Side-chain changes in a minibinder against an Asp23/Gls24 family protein

The target was an Asp23/Gls24 family envelope stress response protein from Bacillaceae.

Target sequence: MDSQQILPLGMLCIAERTVTELVDMAIDEVPGVSKVVSKILEPFRRKRRKGIWIEEKEKGLVIHVNVIICNTTAILPTCITVQERIKECIESVIGLPVQSVCIRVEQLIKAYPS

Starting minibinder sequence: GAQELIEAARSVAREGQALYDGGVPNASPEEVMRVKRALLRLFLRAMDERNPEAVSIARDALRFMLEQFPS

Every structure and every effect on binding described here was computed, and none was measured.

Step 1 introduced L62Y and R63W into helix 3 of the binder, and the variant ranked worse than the starting design. L62 had rested against target V93, while R63 had hydrogen-bonded to the backbone of target S92 and V93. The variant could not be placed reliably on the target, so it is only an inference that the bulky rings crowded this patch or sacrificed those bonds.

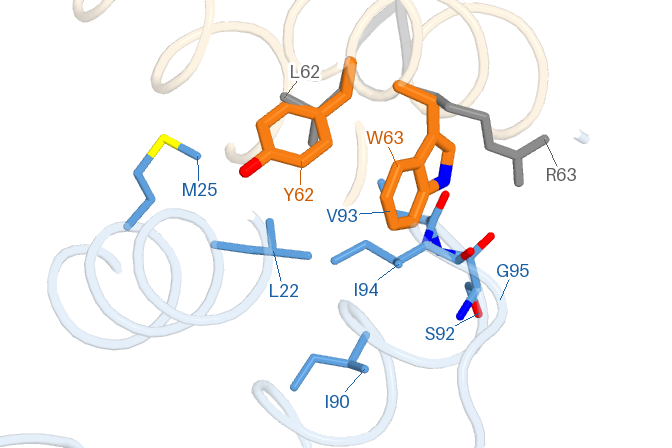
L62Y and R63W overlaid on the earlier pose near target S92, V93 and I94, with old side chains gray, new ones orange and target residues blue. In every panel, a dashed line is a polar contact in that particular model; some don't hold up in repeat predictions, and the text doesn't count them.

Step 2, R37Y with E67V, was computed to be strongly unfavorable. In helix 2, binder R37 had lain against target M25 and formed a salt bridge with target D28, whereas binder E67 in helix 3 had no persistent contact. No dependable binding mode emerged, but tyrosine's lack of a positive charge is a plausible cause.

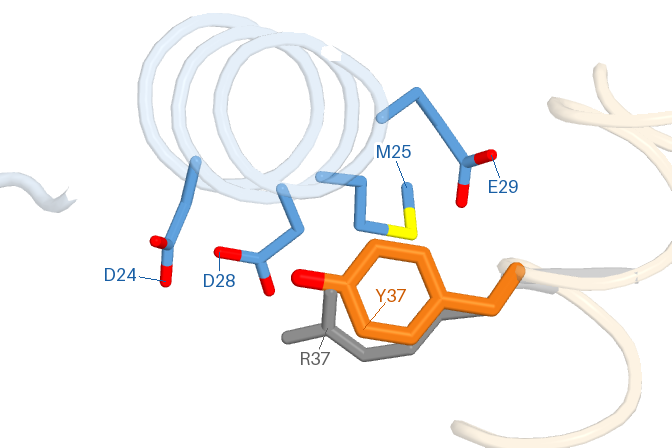
R37Y overlaid on the earlier pose beside target D24, M25, D28 and E29.

With D48E and S71Q in step 3, predicted affinity fell sharply. Binder D48 in helix 2 had formed a salt bridge with target R85, and the binder's terminal S71 had only grazed target R17 and E21. Glutamate keeps the charge but reaches farther, which may have spoiled the pairing, although the modelled complex was too uncertain to show it.

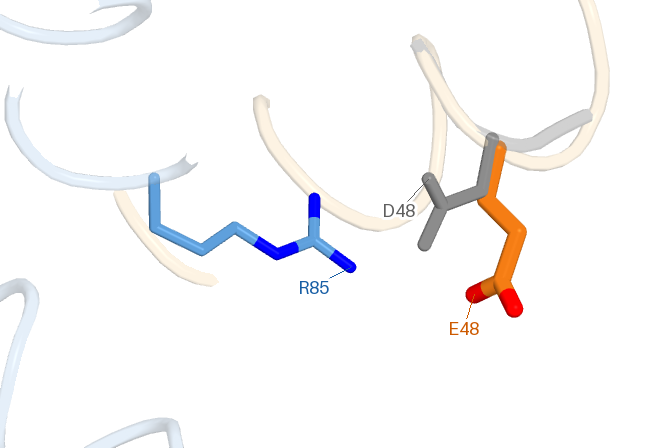
D48E superimposed on the earlier pose next to target R85.

Step 4 paired R37Y with P70L and ranked far worse than the incumbent, still the starting design. Binder P70, in the terminal loop, had hydrogen-bonded through its backbone to target R17. The new contacts could not be established. A second poor result with R37Y cast suspicion on losing the bridge to target D28, though that mutation was never tried alone.

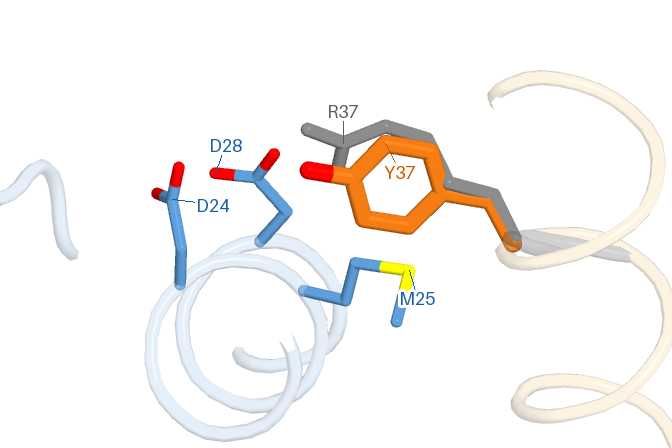
R37Y superimposed on the earlier pose near target D24, M25 and D28.

The step 5 mutations, M33I and L66K, were predicted to be highly deleterious. Binder M33 in helix 2 had merely brushed target E21 and M25, while binder L66 in helix 3 had packed against target T18. The variant's position was unresolved, but putting a charge where leucine had supplied nonpolar packing may have been costly.

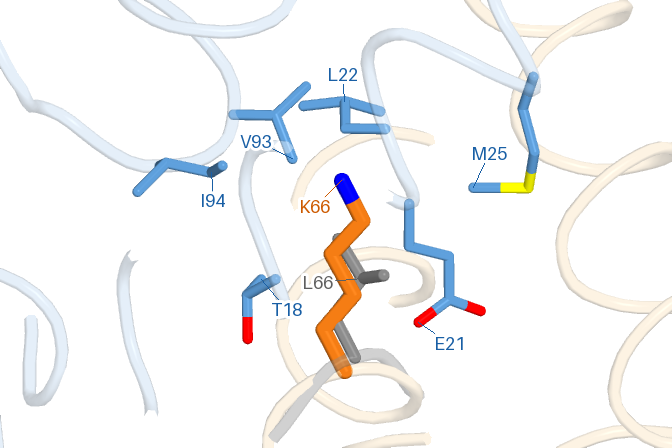
L66K laid onto the earlier pose among target T18, E21 and L22.

In step 6, L44I and P70D lowered predicted affinity steeply. Binder L44 in helix 2 had sat against target E29 and R85. Isoleucine branches closer to the backbone and might fill that space less well, while replacing proline could loosen the loop that met target R17. Without a trustworthy model of the complex, neither idea could be checked.

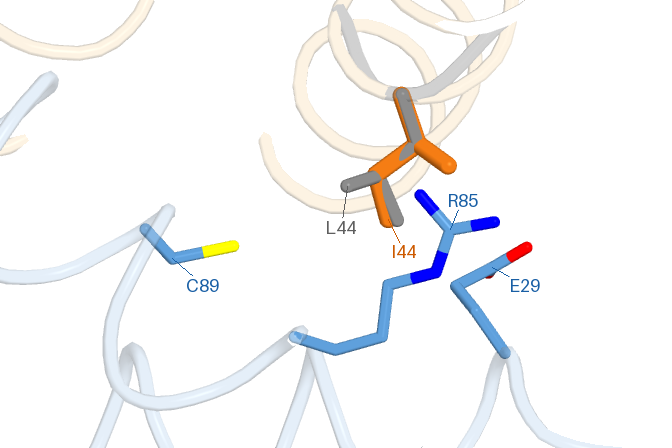
L44I overlaid on the earlier pose facing target E29, R85 and C89.

Step 7 made L44A and S71A, a combination computed to be very unfavorable. The variant had no well-defined placement. Since binder S71 had contributed so little contact, the likelier explanation was that alanine at position 44 was too short to reach target E29 and R85.

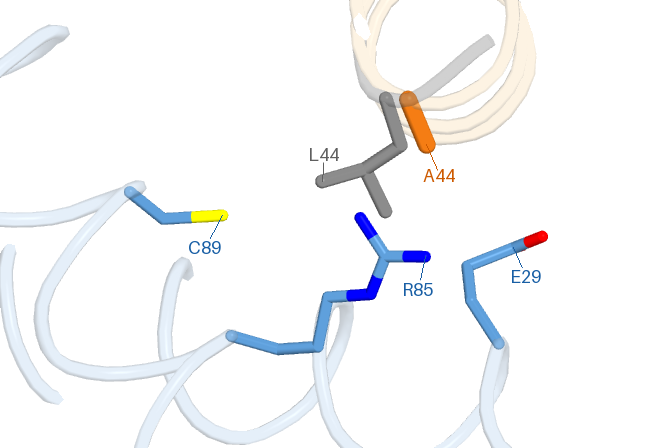
L44A laid onto the earlier pose beside target E29, R85 and C89.

K36R and R41K, both in helix 2, ranked far worse in step 8. Binder K36 had formed a salt bridge with target E21 and touched target M25, and binder R41 had paired with target E29. Both mutations preserved charge, suggesting that reach or hydrogen-bond geometry mattered at one or both sites, but no reliable contacts were available to confirm this.

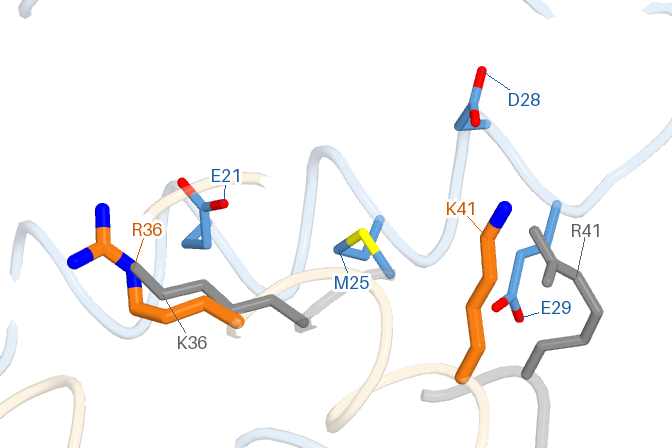
K36R and R41K with target E21, M25, D28 and E29.

Step 9 combined D48E with P70T, and predicted affinity dropped far below the incumbent's. The original residues had engaged target R85 and R17, respectively, and the new arrangement was uncertain. Each variant altering binder D48 or P70 had now fared badly, but always with another mutation present, so the individual costs remained unknown.

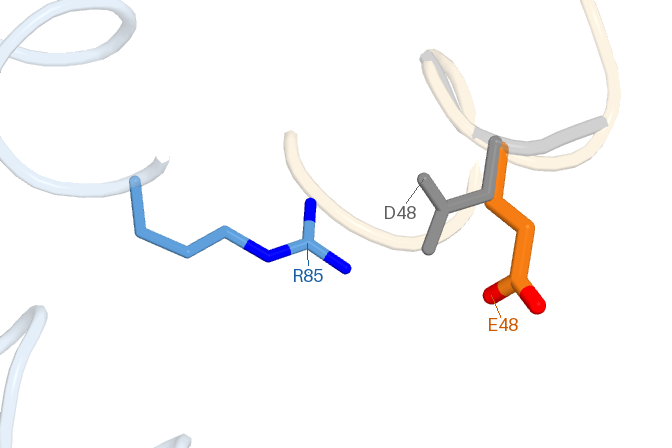
D48E laid onto the earlier pose alongside target R85.

For step 10, L44I with E67Y was predicted to be severely deleterious. Once more the binder could not be positioned with confidence. Because binder E67 had lacked a stable partner, the result strengthened the inference that isoleucine fitted poorly against target E29 and R85, though tyrosine could have done harm of its own.

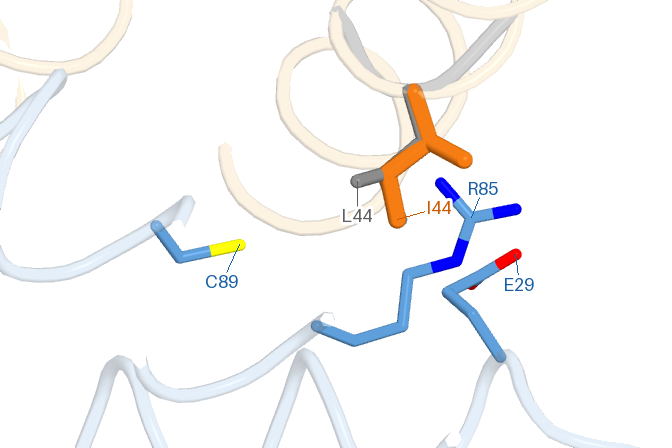
L44I superimposed on the earlier pose near target E29, R85 and C89.

Step 11 placed L40A and L44F in helix 2, and predicted affinity rose sharply. Binder L40 had touched target M25 and A26, and alanine retained only M25. F44 kept leucine's contacts with target E29 and R85 and extended to A26 and C89. Elsewhere, binder M47 gained target E88 and binder L62 gained target L22, while binder F43 lost target V93. The broad aromatic ring probably filled the space between the target helices more completely, although this step did not separate the two mutations. Both were carried forward in the new incumbent.

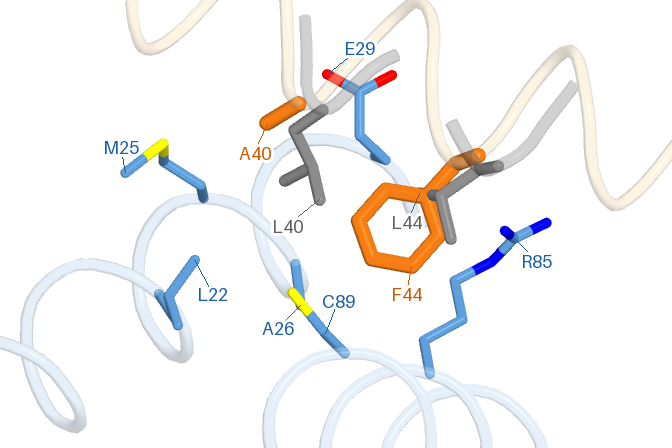
L40A and L44F among target M25, A26, E29, R85 and C89.

Against that incumbent, K36D and L66K in step 12 were computed to be strongly unfavorable. Binder K36 had formed a salt bridge with target E21, whereas D36 touched target M25 and brought a negative charge close to the glutamate. Binder K66 made its own bridge to E21 and kept leucine's contact with target T18, but gave up target L22. The bridge from binder R41 to target E29 also disappeared. Repulsion and lost contacts apparently outweighed the new ion pair.

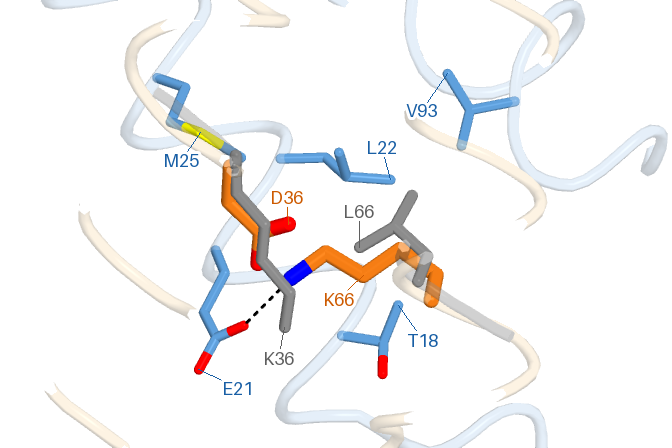
K36D and L66K near target T18, E21, L22 and M25.

R37K and F43H, tried in step 13, were predicted to be neutral, and the incumbent stayed. In that design binder R37 bridged to target D24 and D28 and lay against M25, while lysine kept only the D28 bridge. Binder F43 in helix 2 had packed against target C89 and S92, and histidine instead hydrogen-bonded to S92. Retaining a positive charge and a ring may have been enough, or a gain at one site may have hidden a loss at the other.

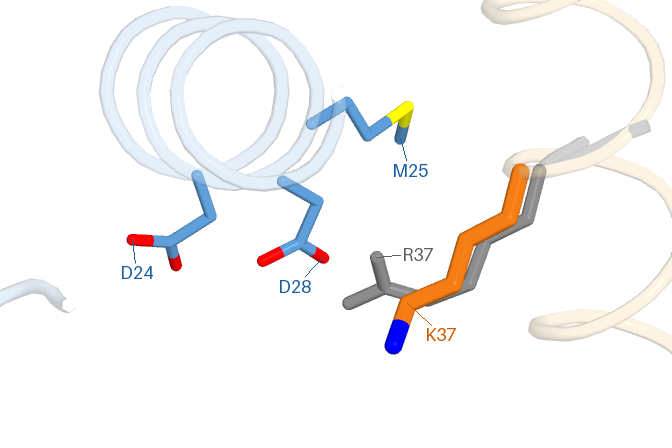
R37K beside target D24, M25 and D28.

The variant of step 14, carrying R63K and L66A, ranked worse. Binder K63 still leaned on target V93 but lacked arginine's hydrogen bonds to the backbone of S92 and V93. Binder A66 scarcely reached target T18, where leucine had covered both T18 and L22. Arginine's forked tip suits neighboring backbone carbonyls and leucine buries more nonpolar surface than alanine, so either loss could explain the decline.

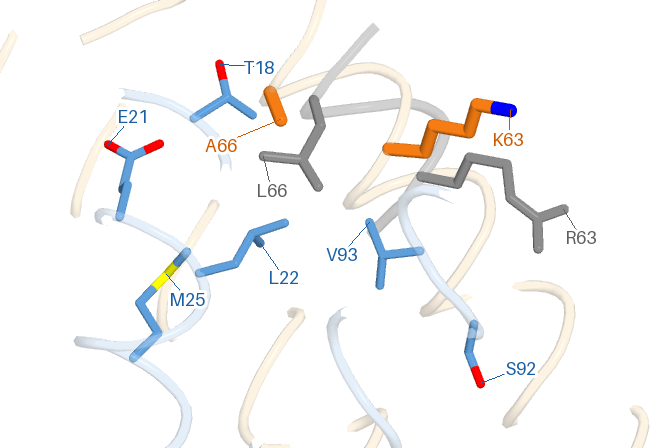
R63K and L66A with target T18, L22, S92 and V93.

Step 15 brought R37Q and D48M, and predicted affinity fell by a wide margin. Binder Q37 kept contact with target M25 but lost the salt bridges to D24 and D28, and binder M48 touched target R85 without the former charge pairing. Binder K36 also let go of target E21, and binder F43 of target S92. New packing of binder F44 against target M25 and binder M47 against target R85 did not compensate, suggesting that these charged target residues were better served by opposite charges.

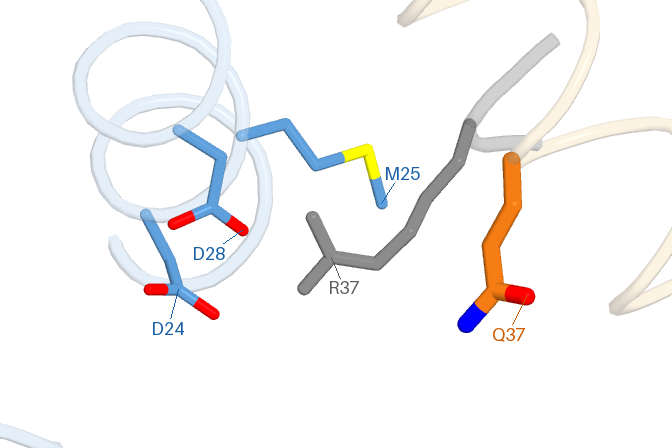
R37Q facing target D24, M25 and D28.

In step 16, L5Q and A40L were predicted to be beneficial, and the variant became the incumbent. The restored binder L40 lay against target L22, M25 and A26, where alanine had reached only M25, although binder L62 lost its contact with L22. Binder position 5, in helix 1, had no lasting target contact as either residue. Fuller nonpolar packing at position 40 was the likelier cause, but an indirect effect of L5Q could not be excluded.

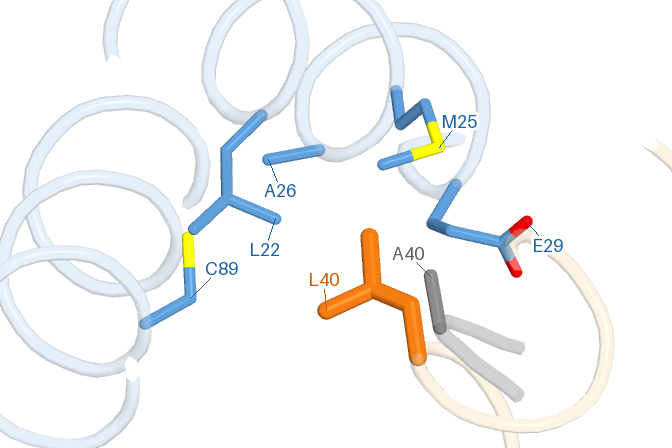
A40L among target L22, M25, A26, E29 and C89.

The step 16 design was the best overall, ranking far better than the start, and its interface was predicted with confidence. It differed from the start only by L5Q and L44F. L40A was therefore dispensable, which pointed to L44F as the probable source of the gain in step 11.

Final sequence: GAQEQIEAARSVAREGQALYDGGVPNASPEEVMRVKRALLRLFFRAMDERNPEAVSIARDALRFMLEQFPS

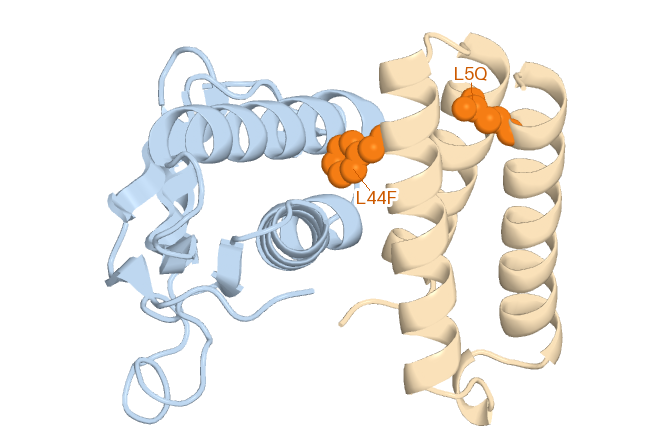
The whole final complex, with the target pale blue, the binder pale orange and the side chains changed by L5Q and L44F as orange spheres.

The predictions favored a well-filled nonpolar center on binder helix 2, with leucine at position 40 against target L22, M25 and A26, and phenylalanine at 44 against target A26, E29, R85 and C89. Binder F43 and M47 extended that surface toward target E88, and histidine at 43 was tolerated alongside R37K. Around the center, they favored complementary charges: binder K36 for target E21, arginine or lysine at 37 for target D28, R41 for target E29, and D48 for target R85. On helix 3, the preferred design kept R59 and L62 against target V93, arginine at 63 for the backbone of target S92 and V93, and leucine at 66 for target T18 and L22.

The predictions disfavored variants that removed or reversed those charges, put isoleucine or alanine at 44, put lysine or alanine at 66, placed aromatic rings at both 62 and 63, or replaced P70. Even variants with the conservative D48E, R63K, or K36R with R41K ranked worse. Every step changed two residues, so each preference at a single position remains an inference.